# Mutating a helical minibinder against a DUF3501 protein

The target is a DUF3501 domain-containing protein from Actinomycetota: MALQKNQQSKKEKKVNTNTPSSSRKLTLDDIADLRAYERERPDFRAHVIEVKRRRRLAIGEMLTIMFENRDTMRLQIQEMIRAEKLVTDEGVMEELKVYNPMIPMPGQLCATLFLELTSEDQVREWLPKLAGLEDSICIQLSDGSKVRGSIDAQHAAGLTRPDVTAAVHYLTFEFTEKQIEQFAFGPVSVLCDQPNYLEVAPFSDETRDELLTDLRP

The starting binder has three helices and 65 residues: SEEEFRRGLKAVRRLVFAAASLHDTMTDDQVERLFRNVVERARELGITDEEAVREEASRILGAAQ

Structure prediction before any mutation:
Amino acid sequence: MALQKNQQSKKEKKVNTNTPSSSRKLTLDDIADLRAYERERPDFRAHVIEVKRRRRLAIGEMLTIMFENRDTMRLQIQEMIRAEKLVTDEGVMEELKVYNPMIPMPGQLCATLFLELTSEDQVREWLPKLAGLEDSICIQLSDGSKVRGSIDAQHAAGLTRPDVTAAVHYLTFEFTEKQIEQFAFGPVSVLCDQPNYLEVAPFSDETRDELLTDLRP
Amino acid sequence: SEEEFRRGLKAVRRLVFAAASLHDTMTDDQVERLFRNVVERARELGITDEEAVREEASRILGAAQ
Repeated sequence: MALQKNQQSKKEKKVNTNTPSSSRKLTLDDIADLRAYERERPDFRAHVIEVKRRRRLAIGEMLTIMFENRDTMRLQIQEMIRAEKLVTDEGVMEELKVYNPMIPMPGQLCATLFLELTSEDQVREWLPKLAGLEDSICIQLSDGSKVRGSIDAQHAAGLTRPDVTAAVHYLTFEFTEKQIEQFAFGPVSVLCDQPNYLEVAPFSDETRDELLTDLRP
Repeated sequence: SEEEFRRGLKAVRRLVFAAASLHDTMTDDQVERLFRNVVERARELGITDEEAVREEASRILGAAQ
């Protein structure tokens, strides 16, 4: 019984990572309908809050970056469905299409970058200075090399106007196998190298270990 | 158009949810700043009814918090 229990625990762990890299994406079957979601919501939200704690970093005083995974994107989708009371497969498929690209495949990290200017004085001072901020985020590896985040054209068109506060950016970081090895070796930092906002945030060991699960198969 | 309006409102909702997901709680100043950002984003997408946008943002934020 103890031996079988240990094997079942290992199989369940491997079955939880048994989703092949190409199928980390969510499908209709992964999305609970409204009533089922209400039942699981308290426990699911509590779980994802802990996932986010391991994945969130402050980059200076005004930027927060949060590295997304399947669980954080499922929360986003389920909360949108709940708020909009979506009951059709077509409505749910629309949300899946938007958020699935933010689920990292092996070799990727995907992140939400949030610029938080909390006063009119900060907006007036900083908004003109931070043009191009979304192109200025990179991960610096133990050998000093950098992996730069990028956004797709859809998000760039809506987010890069210099006269408007861009609150949220969606970034993808692409790693080579050598870069994954350097990430695993550590130390590793996320940084902003925008000339008006030069800031560095080192990854804790806990965060680095968490994000290695995205980068590896 | 009606399709452009619906697309714009969806973008507003996504912005509010993204901001809400990054905080355990938001201060009144953070909420007002978020709503100004949401209003500006909606204006970029052709939605000029600020009061309607703020009502929607408030509804979504309440659901997310």

On the target, the site spans an acid-rich helical surface around Met80 and Glu95, a strand surface around Met66 and Phe114, neighbouring loops, and a basic patch at Arg41, Arg45 and Arg82. Every structure and binding outcome here is computed, and none is measured. Each step mutates the incumbent, the best binder so far.

## R14L

Binder Arg14, in helix 1, lies against target Met80, Val98 and Tyr99 and forms a salt bridge with Glu95. Relative to the incumbent, R14L is predicted to bind far worse. No reliable pose emerges, so we can only infer that leucine's hydrocarbon cannot replace arginine's reach and charge.

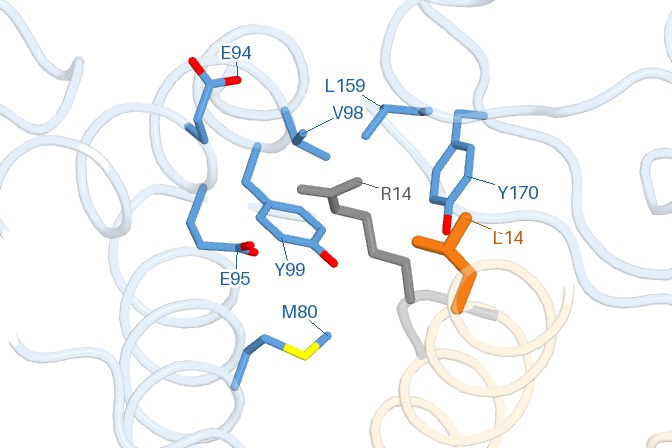
R14L near target Met80, Glu95, Val98 and Tyr99, with the old side chain gray, the new one orange and target residues blue. The close-ups each come from a single predicted structure, whose polar contacts are dashed; the text counts only contacts that most of the models share.

## R41K

The binder's Arg41, in helix 2, hydrogen-bonds to the backbone of target Gly158. Were it to become lysine, binding would be predicted to stay about the same. Lysine only grazes target Arg161, suggesting that the hydrogen bond is dispensable. The incumbent keeps arginine.

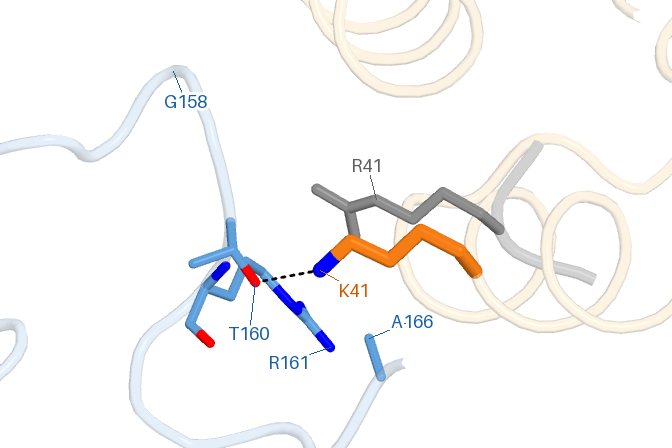
R41K near target Gly158 and Arg161.

## R14G

This mutation removes the binder side chain that meets target Met80, Val98, Tyr99 and Glu95. The predicted effect of R14G on binding is strongly negative. Again the binder cannot be placed with confidence. Glycine gives up both packing and charge, and may also weaken the helix.

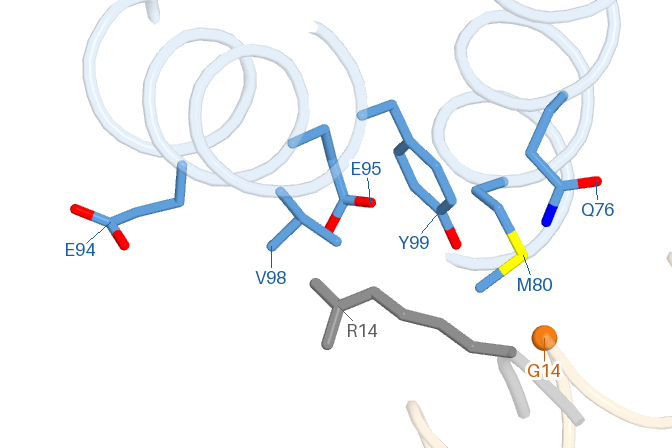
R14G near target Met80, Glu95, Val98 and Tyr99.

## F17M+F35Y

Binder Phe17, in helix 1, rests on target Glu79, Met80 and Ala83, while binder Phe35, in helix 2, makes no consistent target contact. F17M+F35Y gives a large gain in predicted affinity and becomes the incumbent. Met17 keeps Glu79 and Met80, and Tyr35 stays off the interface. The contacts do not explain the gain, and neither mutation can be credited alone.

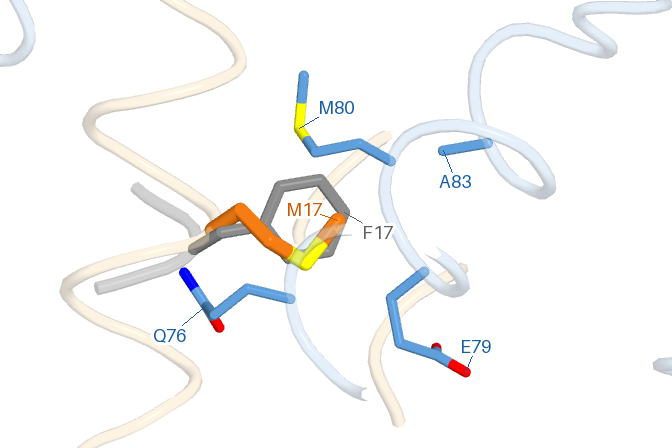
F17M near target Glu79, Met80 and Ala83.

## L22M

At the end of helix 1, binder Leu22 packs against target Phe114, and its backbone hydrogen-bonds to target Arg56. L22M is predicted to bind better than the incumbent, and is carried forward. The pose shifts, and methionine keeps both interactions while spreading over target Thr64, Ile65, Met66 and Thr112. Fuller coverage of this largely nonpolar strand surface is the likely reason.

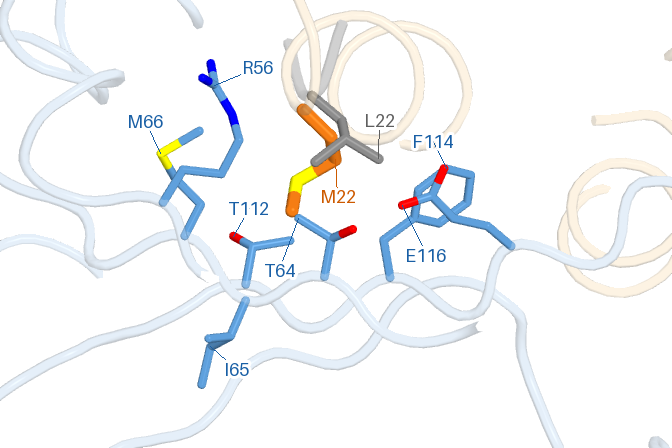
L22M near target Thr64, Ile65, Met66, Thr112 and Phe114.

## M22I

Binder Met22 now covers that strand surface, from target Thr64 to Phe114. With isoleucine in its place, the expected result is essentially no change in binding. The pose moves, but Ile22 retains all of methionine's partners except Ile65. Either aliphatic shape seems to fill the patch adequately, and methionine stays.

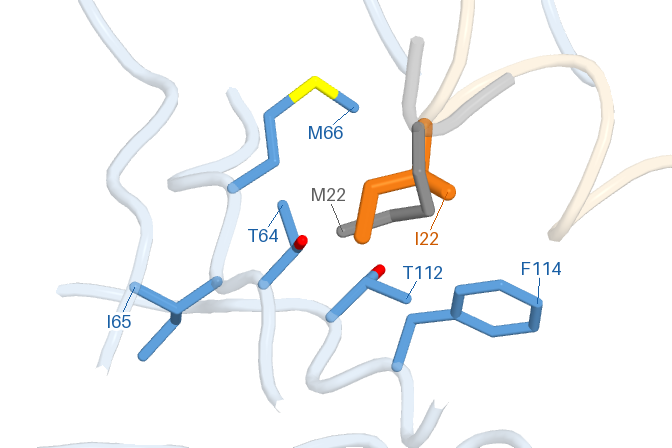
M22I near target Thr64, Ile65, Met66, Thr112 and Phe114.

## M17T

Binder Met17 leans on target Glu79 and Met80. The modelled effect of M17T on binding is roughly neutral, so the incumbent stands. Threonine touches target Gln76 instead, which suggests that methionine's particular contacts count for little.

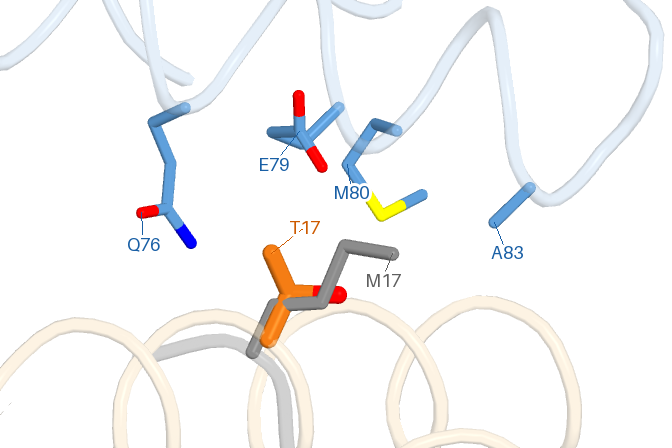
M17T near target Gln76, Glu79 and Met80.

## R14Q

Binder Arg14 still pairs with target Glu95 and packs against Met80, Val98 and Tyr99. R14Q brings a large loss in computed affinity. In a shifted pose, glutamine merely brushes the nonpolar residues and makes no salt bridge. Polarity alone is apparently no substitute for a long, positive side chain.

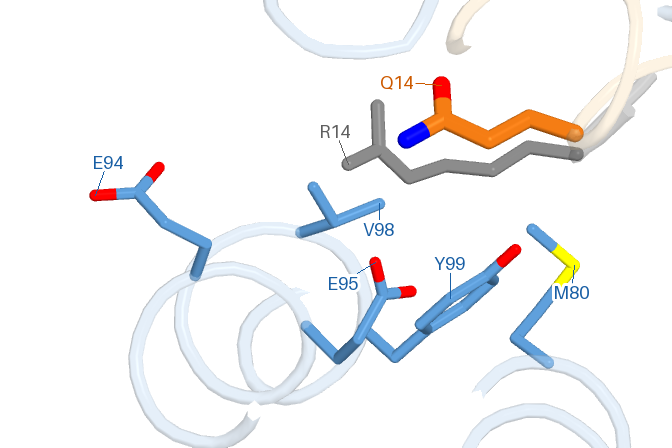
R14Q near target Met80, Glu95, Val98 and Tyr99.

## A63S

Near the end of helix 3, binder Ala63 lightly touches target Leu117 and Val123. A63S is expected to bind about the same as the incumbent and is not kept. Serine is just as peripheral, also skimming target Glu120, and its hydroxyl finds no steady partner.

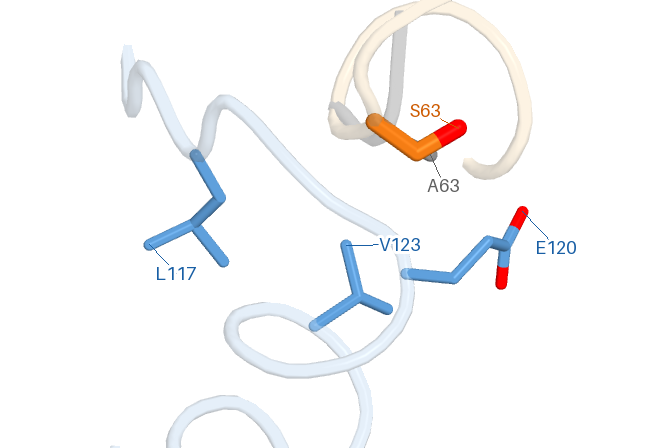
A63S near target Leu117, Glu120 and Val123.

## L15F+M22Y

In helix 1, binder Leu15 contacts target Val168, and binder Met22 fills the strand patch around target Met66 and Phe114. Were the binder to take on both mutations, the predicted result would be weaker binding, so the pair is dropped.

The pose shifts, and Phe15 adds contacts with target Ala157, Gly158, Leu159 and Ala166. Tyr22 keeps only Thr64 and Phe114, losing the backbone bond to target Arg56. A rigid ring may suit this patch less well than an aliphatic chain, though either mutation could be responsible.

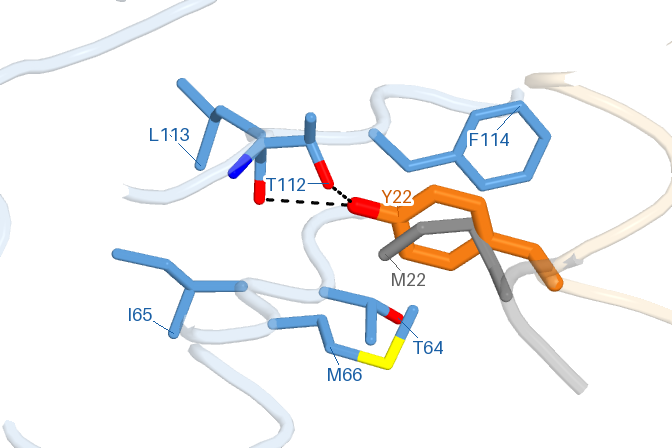
M22Y near target Thr64, Met66, Thr112 and Phe114.

## D28R+E51D

Binder Asp28, in helix 2, forms salt bridges with target Arg41, Arg45 and Arg82, despite lying near target Glu79. Binder Glu51, in helix 3, just reaches target Arg161. The computed effect of D28R+E51D on binding is negative, and neither is kept. Arg28 loses the bridges and puts positive charge beside target Arg82, while Asp51 has no steady contact. The charge reversal is the likelier cause, but this step cannot separate the two.

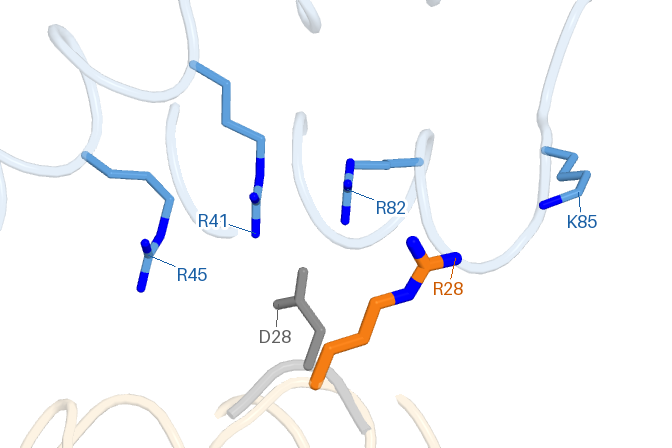
D28R near target Arg41, Arg45 and Arg82.

## D28W

Here binder Asp28, the partner of that arginine cluster, changes alone. D28W shows a loss in predicted affinity and is set aside. Tryptophan makes only glancing contact with target Arg41 and Glu79. Since it adds no like charge, losing the salt bridges may be enough to explain the cost.

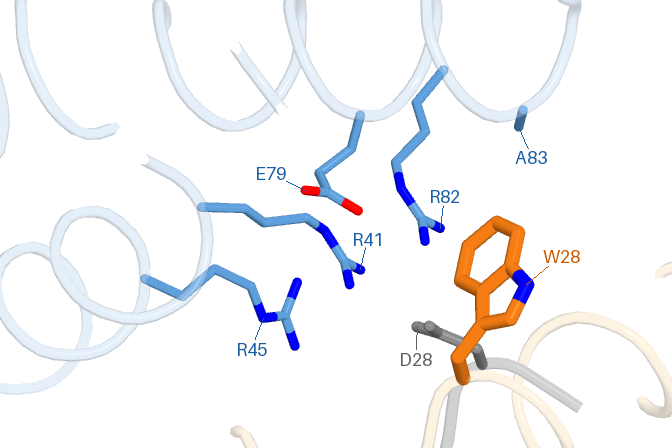
D28W near target Arg41, Arg45, Glu79 and Arg82.

## M17W

Binder Met17, against target Glu79 and Met80, becomes a bulky aromatic. Relative to the incumbent, M17W is predicted to bind about the same, and methionine remains. Tryptophan packs only against Glu79. With threonine also tolerated, this position seems fairly indifferent to size.

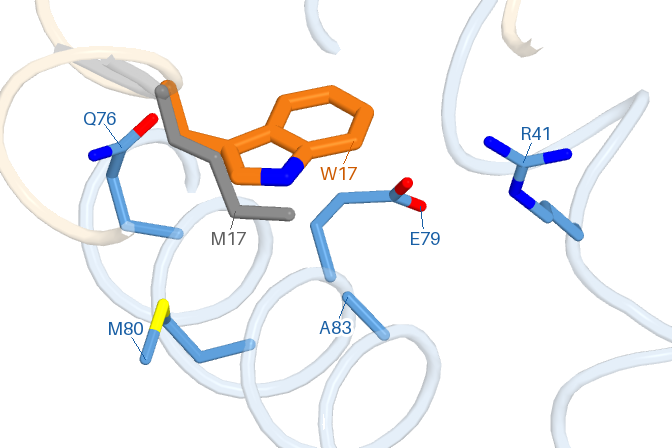
M17W near target Glu79 and Met80.

## R14I+A63G

Binder Arg14 links target Glu95 with the Met80 surface, and binder Ala63 sits loosely by target Leu117 and Val123. With R14I+A63G, the expected result is a large loss of binding. In the altered pose, Ile14 has only faint contacts and no salt bridge, while the Gly63 backbone hydrogen-bonds to target Arg41 and Arg45. The earlier single mutations point to losing Arg14 as the cause, though glycine's share is unknown.

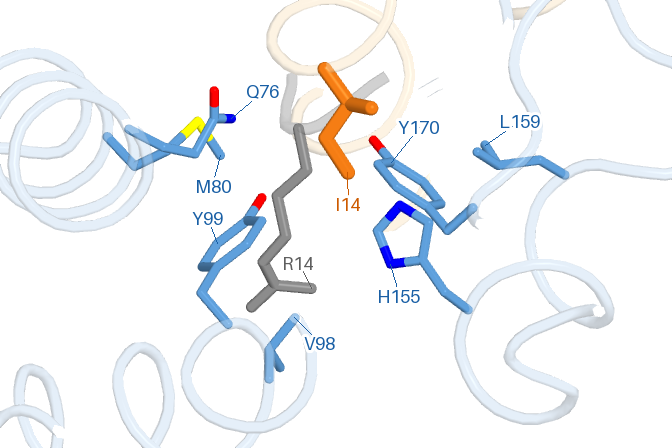
R14I near target Gln76, Met80, Tyr99, Leu159 and Tyr170.

## L61M

Binder Leu61, in helix 3, is in marginal contact with target Ala167. The predicted effect of L61M on binding is about neutral, leaving the incumbent in place. Methionine makes the same slight contact, so there seems little to gain at this edge.

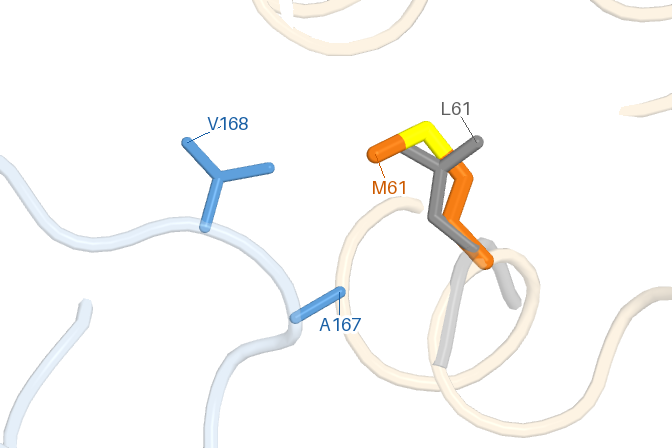
L61M near target Ala167 and Val168.

## R33A

Binder Arg33, in helix 2, initially touched the target's Leu117 loop but has no stable contact in the incumbent. R33A gives a gain in modelled affinity and takes over as incumbent.

Alanine packs against target Thr118 and the pose shifts. Binder Lys10 trades its salt bridge with target Glu94 for one with Glu84, and binder Ala11 meets target Pro162. Removing a long, unengaged side chain may let the binder seat more comfortably.

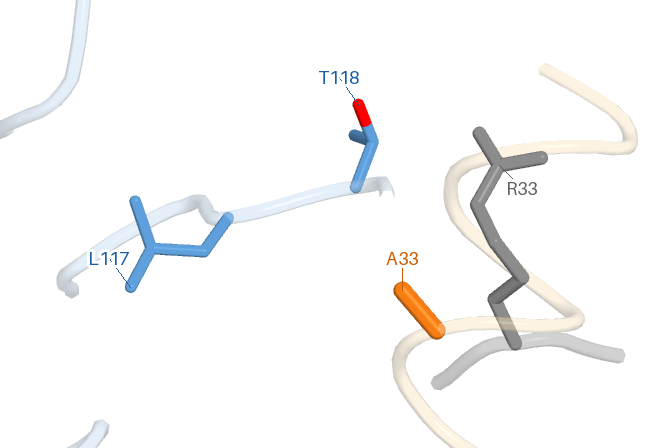
R33A near target Leu117 and Thr118, with the old binder laid onto the new pose.

## R14K

In this pose, binder Arg14 packs against target Met80, Val98 and Asp163 and bridges both Glu94 and Glu95. R14K is predicted to bind worse than the incumbent, and arginine stays. Lysine keeps Met80, Asp163 and Glu95 but loses Val98 and Glu94. Its charge may be why the loss is milder than with neutral residues, while arginine's broader guanidinium can span both carboxylates.

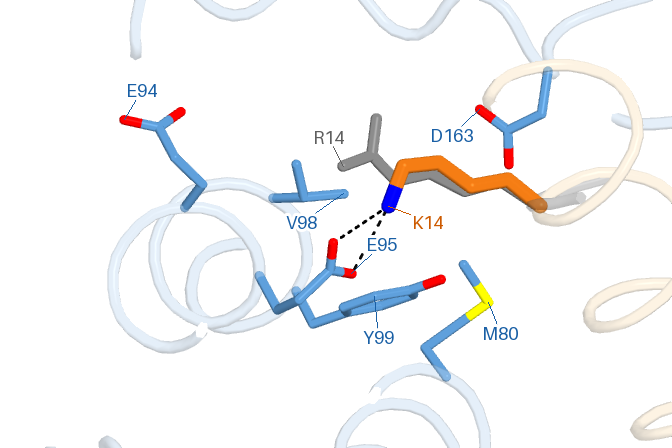
R14K near target Met80, Glu94, Glu95, Val98 and Asp163.

## The final design

The best design carries F17M+L22M+R33A+F35Y: SEEEFRRGLKAVRRLVMAAASMHDTMTDDQVEALYRNVVERARELGITDEEAVREEASRILGAAQ

It is predicted to bind far better than the start, with a confidently modelled interface.

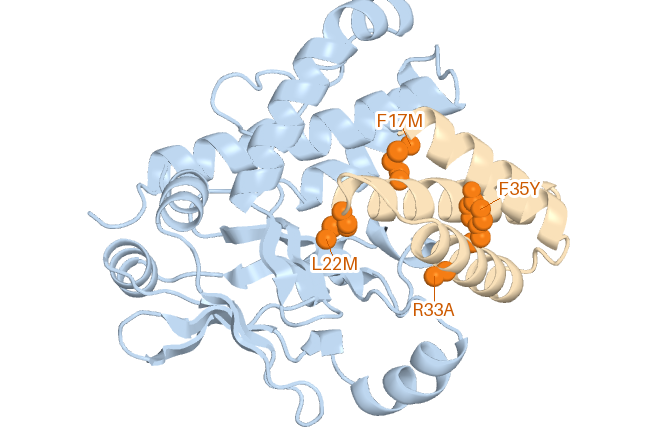
The final complex, with the target pale blue, the binder pale orange and side chains that differ from the start as orange spheres.

## What this target wants

Above all, the predictions favor arginine at binder position 14, packing on target Met80 and Val98 and pairing with Glu94 and Glu95. Every replacement tried is predicted to fare worse, even lysine. Binder Arg6, Lys10 and Arg13 also meet this acidic face, though none is tested by mutation.

At binder position 22, the predictions favor methionine or isoleucine over the target's Met66 and Phe114 surface, with tyrosine doubtful. They also favor keeping binder Asp28, which faces the target's arginine cluster in the design where it is tested, and using alanine at position 33 beside target Thr118.

Binder positions 17, 41, 61 and 63 tolerate the single substitutions tried, although Met17 and Tyr35 are worth retaining because their joint gain is unexplained. The changes the predictions warn against are neutral residues at 14, positive or bulky ones at 28, and aromatics at 15 and 22 together.